Researcher: The target is a glutaredoxin from Actinomycetota.
Target sequence: MRDGSVMEIVLLSQDHCKWCDDAKAILERITPAYPASFVVVDLDSAAGRELAARGGVLFPPGLFIDGDLFSYGRLSQRKLARELDQQLSNRDQR
Starting binder: RISRRERRRYRRAYYRVLREQGADPEDATILSGTRSRRSGRVRLRVRLSNGSIYEIEIYRRRGRLRARARRLN

In silico complex, binder last:
């Protein structure tokens, strides 16, 4: 029951990537307000390359929510917060 | 499959073509995209904050990445 309520966010990231650093800061700042966790996956790892191929990510960062691509490239905090709010609302309708 | 250097080239082509349209690439959200495994051709749909939607095509020609943009709405 409780295990299914946590949104799993994956951030595809690379070193020497300003937008990736900004995305980490955004995630650290806003995820505590949600039933969400995030992990960072190195885009240059085997797992990262597979995820990028599956999601169609051309350049980092990439952000996935529960396995589905949310967006890639520069992350907008406002757009992410809107999406997380929407996902919570959808879960309440069940 | 796509090297780090090649990803930077795709990003640069994406930025350049949006600027050629008079758009701010940092105002853009990539909505969807496909990449052909055979040719590496990419098609993206991108929305700006003012509601404009562009189709961006990135492709290789004579060893270089080229890009075209077309407003859809």
């Amino acid at each position: 029951m409780r295990d299914g309520s946590v949104m799993e966010i994956v951030l595809l990231s690379q070193d020497h990537c300003k937008w990736c650093d900004d995305a980490k800061a955004i995630l650290e700042r806003i995820t505590p307000a949600y039933p969400a966790s995030f992990v960072v996956v190195d885009l240059d790892s085997a797992a990262g390359r597979e995820l990028a191929a599956r999601g169609g990510v051309l350049f980092p960062p990439g952000l996935f929510i529960d396995g589905d691509l949310f967006s890639y490239g520069r992350l907008s905090q406002r757009k992410l917060a809107r999406e997380l709010d929407q996902q919570l609302s959808n879960r309440d309708q069940r | 499959r796509i090297s780090r250097r090649e990803r930077r080239r795709y990003r640069r082509a994406y930025y350049r073509v949006l600027r050629e349209q008079g758009a701010d690439p940092e105002d853009a959200t990539i909505l969807s995209g496909t990449r052909s495994r055979r040719s590496g051709r990419v098609r993206l749909r991108v929305r700006l904050s003012n509601g404009s939607i562009y189709e961006i095509e990135i492709y290789r020609r004579r060893g270089r990445l080229r890009a075209r943009a077309r407003r859809l709405n």

Modeller: Everything said here about structures and effects is computed by a prediction model, not measured, and real binding may differ.

Researcher: The starting binder is the first reference. Its Leu44, on the second strand, only lightly touches the target's Leu58 and Tyr72. True or false: proline in place of Leu44 strengthens binding to the target.

Modeller: False; binding is predicted to get much weaker. The model can't settle on a placement for this variant, so there are no new contacts to read. Proline is a poor fit for most strands, which may be the trouble. The reference stays as it is.

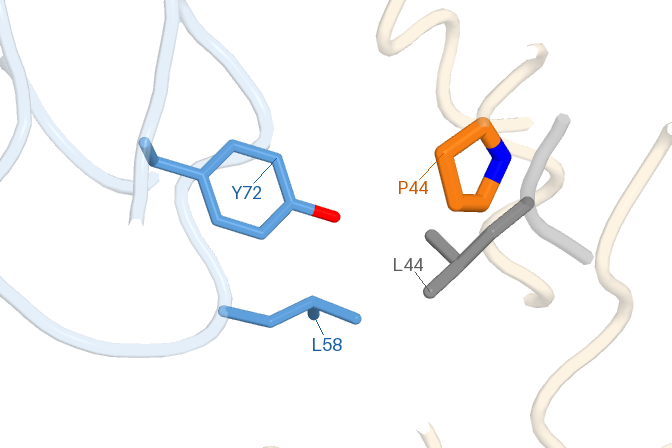
Proline in place of the binder's Leu44 near the target's Leu58 and Tyr72, with the old side chain gray, the new one orange and the target's residues blue. Each close-up shows one of several predicted models, with close polar atoms joined by dashes; the text counts only contacts that most of the models share.

Researcher: Two residues back on the same strand, Val42 rests against the target's Leu58. With alanine in place of Val42, does the binder attach to the target better than before?

Modeller: Yes, much better, by the prediction. Ala42 itself only grazes Leu58, but other binder residues gain: Arg7 now also packs against Phe59, Arg35 reaches Leu58, and Ile30 pairs backbone to backbone with Tyr72. The smaller side chain may let the binder settle closer. This variant becomes the reference.

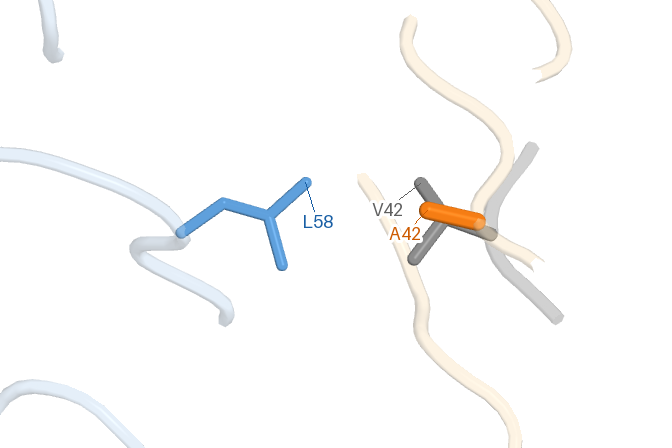
Alanine in place of the binder's Val42, beside the target's Leu58.

Researcher: Next, three mutations together: histidine in place of Arg7, glutamine in place of Arg11 and valine in place of Thr34. Might this variant be expected to bind the target more poorly?

Modeller: First, what is at stake. Arg7, on the first helix, packs against the target's Leu43, Leu58 and Phe59, and its side chain hydrogen-bonds to the backbone of Val57 and Leu58. Arg11, one turn along, lies on Trp19 and Phe59. Thr34, on the first strand, has no steady contact. And yes, far poorer binding is expected, with no placement the model trusts. Two arginines with real contacts are lost at once, but this step can't say which mutation matters. The reference stands.

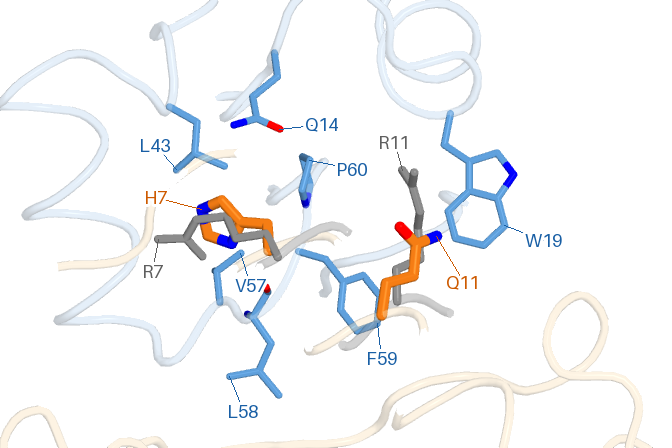
Histidine in place of the binder's Arg7 and glutamine in place of Arg11, near the target's Gln14, Trp19, Leu43, Val57, Leu58, Phe59 and Pro60.

Researcher: Another trio: histidine in place of Arg4, proline in place of Arg47 and glutamine in place of Ser49. In the reference, Arg4 packs on the target's Gln14, hydrogen-bonds to the backbone of Asp15 and forms a salt bridge with that same aspartate. Arg47 lightly touches Lys79, and Ser49 brushes Arg78 and Lys79. True or false: the trio would boost the binder's affinity for the target.

Modeller: False; predicted affinity drops sharply. His4 hydrogen-bonds to Gln14 and Asp44, but the salt bridge to Asp15 is gone. Pro47 packs on Lys79, and Gln49 just grazes Arg78. Elsewhere, Arg7 loses its packing on Phe59. A lost charge pair may contribute, though the three mutations can't be separated. The reference is unchanged.

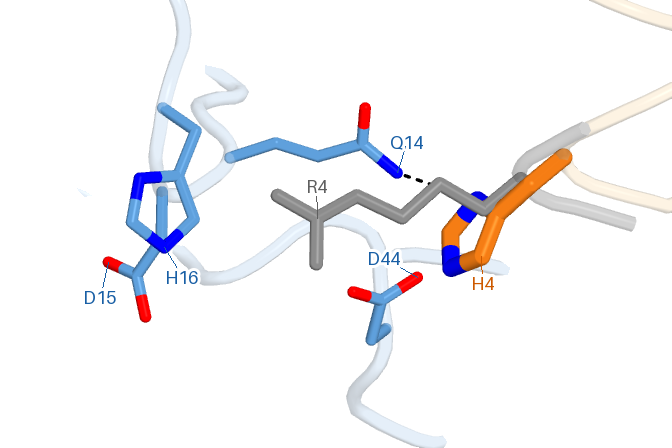
Histidine in place of the binder's Arg4, near the target's Gln14, Asp15, His16 and Asp44.

Researcher: Asp27 sits in the loop after the helix and slightly touches the target's Lys79. Would lysine in place of Asp27 be a step backward for this binder?

Modeller: Yes, binding is predicted to worsen greatly. Lys27 has no steady contact with the target. Losing so light a touch doesn't explain so large a drop, so the cause stays open. The reference remains.

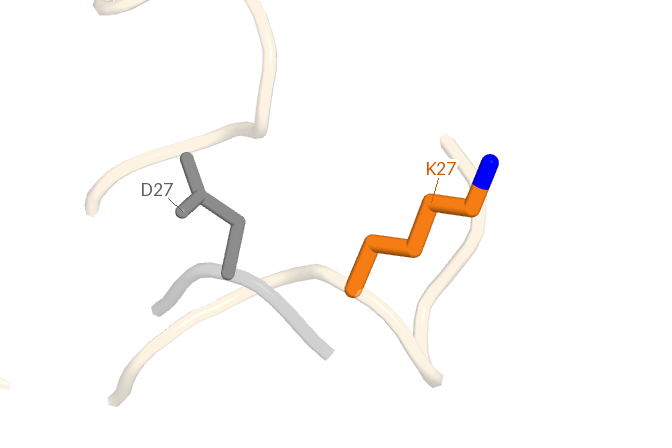
Lysine in place of the binder's Asp27, with no target residue close enough to be drawn.

Researcher: Now histidine in place of Arg7 alone, giving up the arginine that packs on Leu43, Leu58 and Phe59 and bonds to the backbone of Val57 and Leu58. Is this variant going to bind the target worse?

Modeller: Yes, worse, according to the model. His7 still packs on Leu43 and Phe59, and adds Pro60, but it makes neither backbone hydrogen bond. Histidine is shorter and usually uncharged, so it probably can't replace arginine's reach. The reference holds.

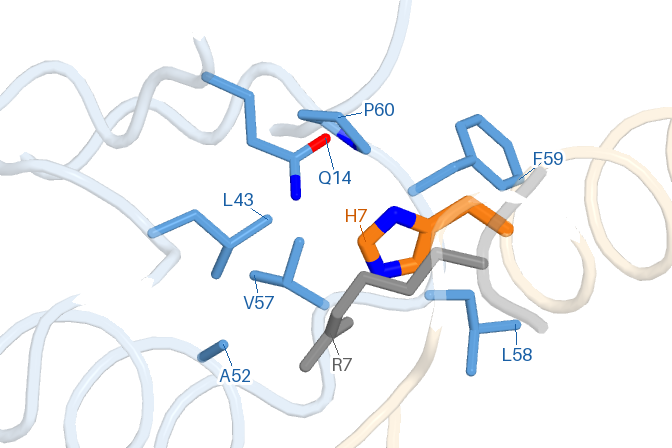
Histidine in place of the binder's Arg7, near the target's Gln14, Leu43, Ala52, Val57, Leu58, Phe59 and Pro60.

Researcher: Three at once again: glutamate in place of Arg7, leucine in place of Glu26 and glutamate in place of Ile30. True or false: this strengthens binding to the target.

Modeller: Besides Arg7's contacts, the reference has loop residue Glu26 packing on Trp19 and in a salt bridge with Arg74, while Ile30 packs on Phe59 and Tyr72 and pairs with Tyr72's backbone. The answer is false; binding is predicted to get far weaker, and no placement is reliable. All three sites lose a side chain that had a job, so the blame can't be divided. The reference stays.

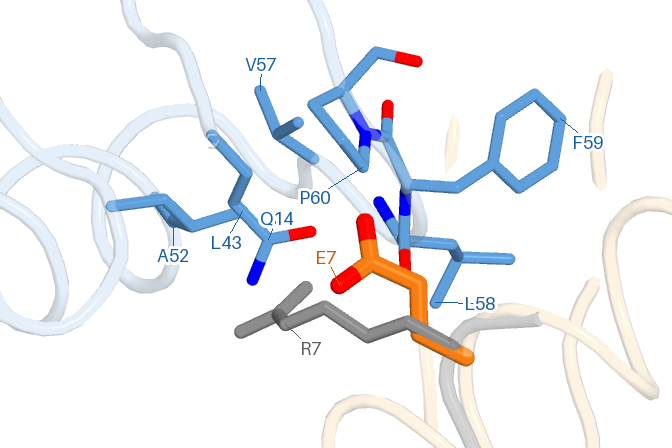
Glutamate in place of the binder's Arg7, with the variant laid onto the earlier design's pose, near the target's Gln14, Leu43, Ala52, Val57, Leu58, Phe59 and Pro60.

Researcher: Take Glu26 by itself, with its packing on Trp19 and Arg74 and its salt bridge to Arg74. With tyrosine in its place, does the binder attach to the target better than before?

Modeller: No, it is expected to attach less well. Tyr26 still packs on both residues and hydrogen-bonds to Arg74, but it has no negative charge to pair with that arginine, which is the likely cost. The reference is kept.

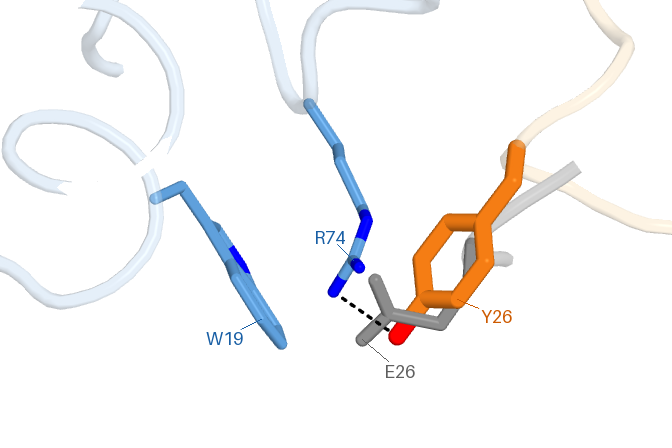
Tyrosine in place of the binder's Glu26, beside the target's Trp19 and Arg74.

Researcher: Arg11 lies against the target's Trp19 and Phe59. Might methionine in place of Arg11 be expected to bind the target more poorly?

Modeller: Yes, poorer binding is predicted. Met11 packs on the same two residues, so the contacts don't account for the loss. The missing positive charge beside those aromatic rings is one possibility. The reference doesn't change.

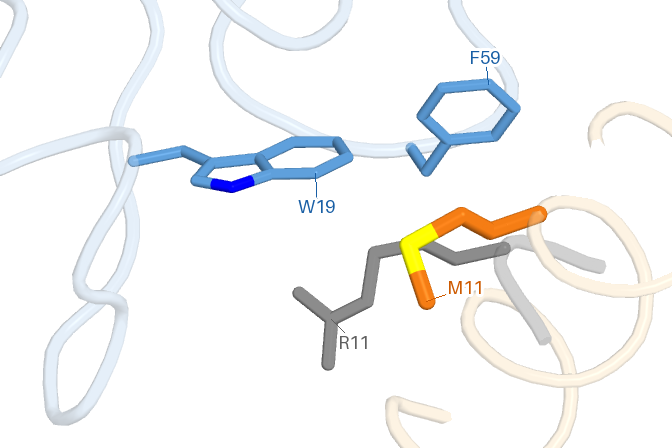
Methionine in place of the binder's Arg11, beside the target's Trp19 and Phe59.

Researcher: Near the start of the chain, Ile2 lightly touches the target's Leu58. True or false: lysine in place of Ile2 would boost the binder's affinity for the target.

Modeller: False; predicted affinity goes down. Lys2 finds no steady contact, and Arg7 swaps its bonds to the backbone of Val57 and Leu58 for a hydrogen bond to Gln14 and a salt bridge with Asp44. A charged side chain probably suits the space near Leu58 less than a greasy one. The reference stands.

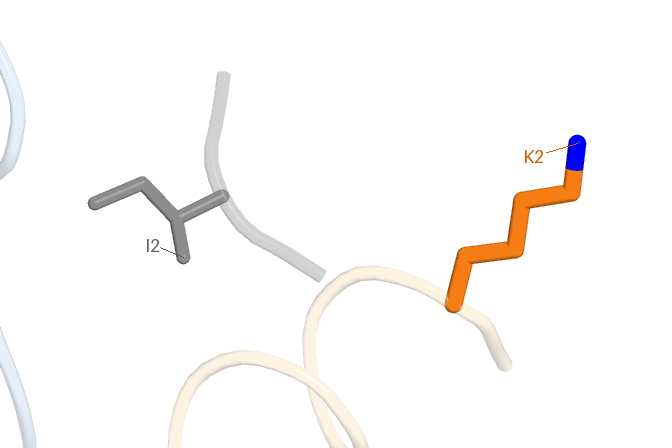
Lysine in place of the binder's Ile2, with the old binder laid onto the new pose and no target residue close enough to be drawn.

Researcher: Back to Leu44, which packs on the target's Leu58 in this reference. Would tyrosine in place of Leu44 be a step backward?

Modeller: Yes, a large one by the prediction, and the model finds no dependable placement. Tyrosine brings a polar hydroxyl to a greasy spot, which may be the problem. The reference remains.

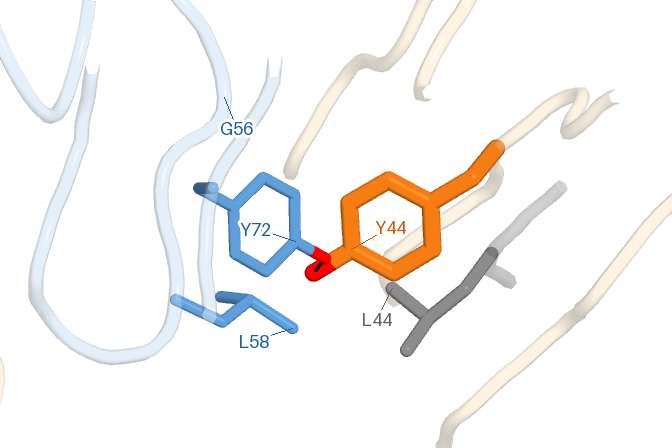
Tyrosine in place of the binder's Leu44, near the target's Gly56, Leu58 and Tyr72.

Researcher: And phenylalanine in place of that same Leu44: is this variant going to bind the target worse?

Modeller: No, better, the model predicts. Phe44 keeps the packing on Leu58. Nearby, Ser32 comes to rest on Leu69, and Ile30's backbone bonds to Ser71 instead of Tyr72. A larger, wholly nonpolar side chain seems to suit this patch. This variant is the new reference.

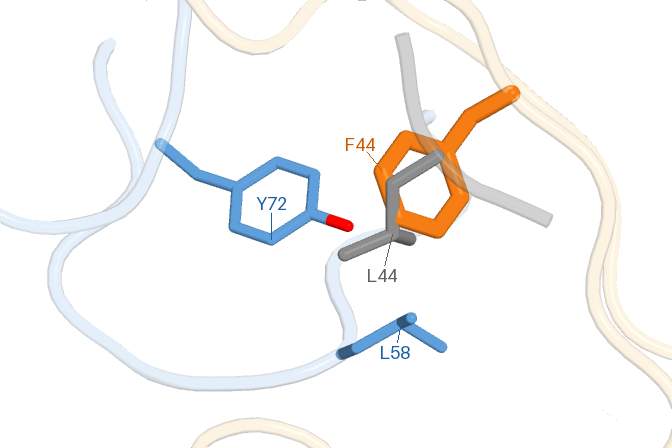
Phenylalanine in place of the binder's Leu44, near the target's Leu58 and Tyr72.

Researcher: On this new reference, Arg7 has the same packing and backbone bonds as before. True or false: histidine in place of Arg7 strengthens binding to the target.

Modeller: False; binding is predicted to become much weaker, this time without a trustworthy placement. The likely reason is again the loss of arginine's length and charge. The reference is unchanged.

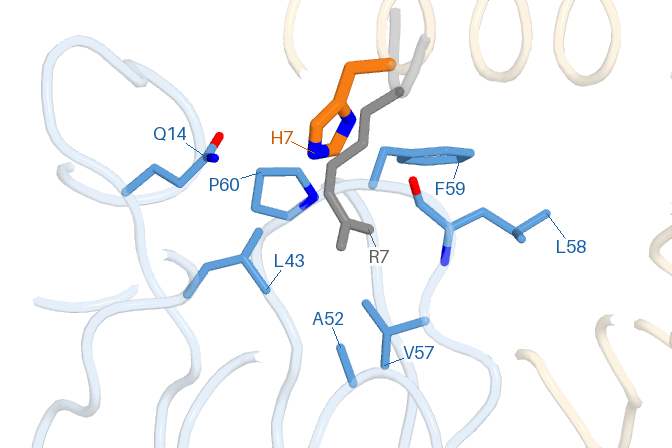
Histidine in place of the binder's Arg7, with the variant laid onto the earlier design's pose, near the target's Gln14, Leu43, Ala52, Val57, Leu58, Phe59 and Pro60.

Researcher: Arg11 still covers Trp19 and Phe59. With glutamine in place of Arg11, does the binder attach to the target better than before?

Modeller: No, far less well, by the prediction. Gln11 packs on the same pair, and the one contact lost is Ser32 on Leu69. That hardly explains the size of the drop, although glutamine, like methionine, lacks arginine's charge. The reference stays.

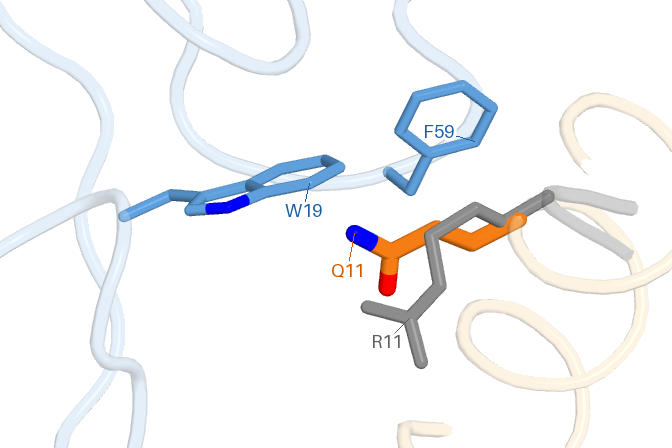
Glutamine in place of the binder's Arg11, beside the target's Trp19 and Phe59.

Researcher: Three together: histidine in place of Arg1, aspartate in place of Glu26 and lysine in place of Asp27. Arg1 lies against the target's Arg49, like charge to like. Glu26 has its salt bridge with Arg74, and Asp27's backbone bonds to Lys79. Might this variant be expected to bind the target more poorly?

Modeller: No; it should bind better, according to the model. His1 only grazes Arg49, Asp26 keeps the salt bridge, and Lys27 keeps its backbone bond, joined by one from Ala28 to Lys79. Easing the repulsion at Arg49 may help, but nothing isolates any of the three. Lysine at 27 did badly alone on an earlier reference, so its effect seems to depend on its surroundings. This trio becomes the reference.

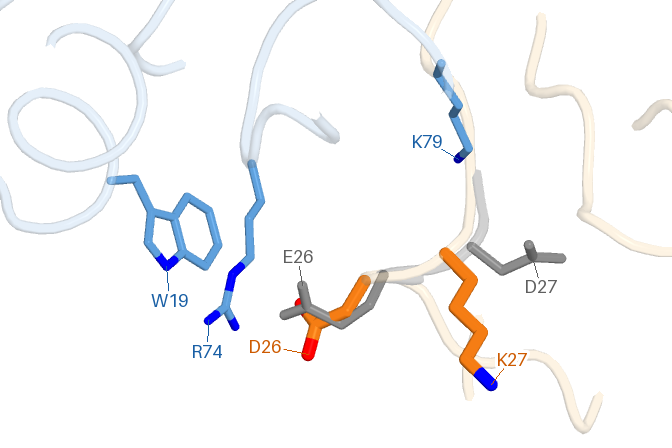
Aspartate in place of the binder's Glu26 and lysine in place of Asp27, near the target's Trp19, Arg74 and Lys79.

Researcher: Tyr14, on the first helix, packs on the target's Phe59. True or false: alanine in place of Tyr14 would boost the binder's affinity for the target.

Modeller: False; predicted affinity falls steeply, and the model can't place the variant with confidence. Alanine has no ring to lay against Phe59, which is probably what hurts. The reference stands.

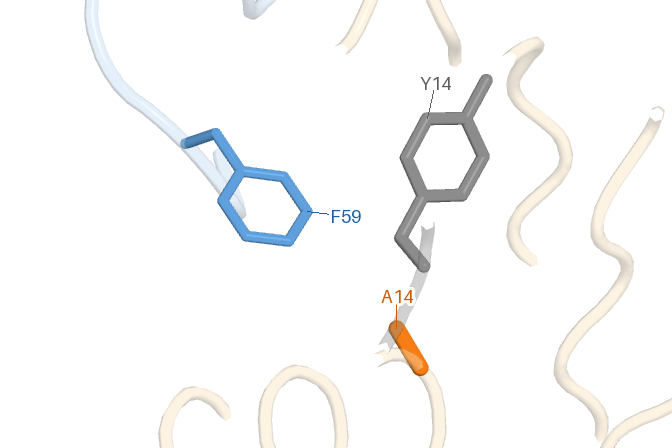
Alanine in place of the binder's Tyr14, beside the target's Phe59.

Researcher: Which design ends up best, then?

Modeller: The one carrying His1, Asp26, Lys27, Ala42 and Phe44. It is predicted to bind far better than the starting binder, with a confident placement.
Best design: HISRRERRRYRRAYYRVLREQGADPDKATILSGTRSRRSGRARFRVRLSNGSIYEIEIYRRRGRLRARARRLN

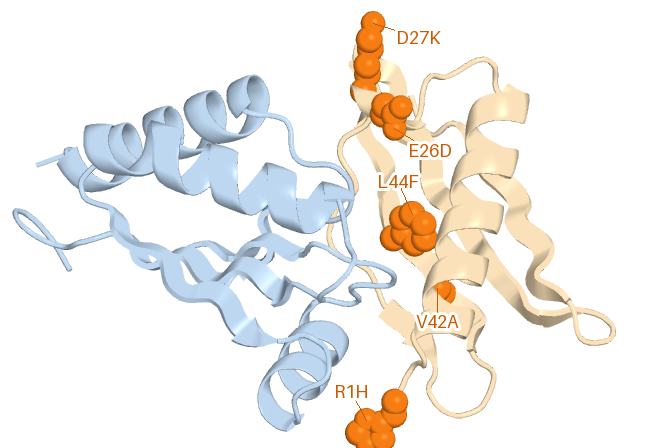
The whole final complex, with the target pale blue, the binder pale orange and the side chains that differ from the start shown as orange spheres.

Researcher: What does this target want from a binder?

Modeller: The predictions favor a helix that covers the target's Leu43, Val57, Leu58 and Phe59. Position 7 needs arginine, long and charged, to pack there and reach the backbone; histidine alone loses on two different references. Position 11 also favors arginine over Trp19 and Phe59, since both uncharged substitutes do worse. Position 14 needs an aromatic ring on Phe59. Tyr10 on Leu58 and Tyr15 on Trp19 look useful too, but are untested.

On the second strand, small alanine suits position 42 and phenylalanine suits 44, where proline and tyrosine are both to be avoided. Position 2 is better greasy than charged.

Around the rim, charge matters. An acid at 26 should face Arg74; tyrosine there is worse, while aspartate has been seen only within a trio. Arg4 pairs with Asp15 and Asp44, and is probably worth keeping, though it was replaced only alongside other mutations. Histidine at 1 and lysine at 27 are supported only as part of the winning trio, so neither is a rule by itself.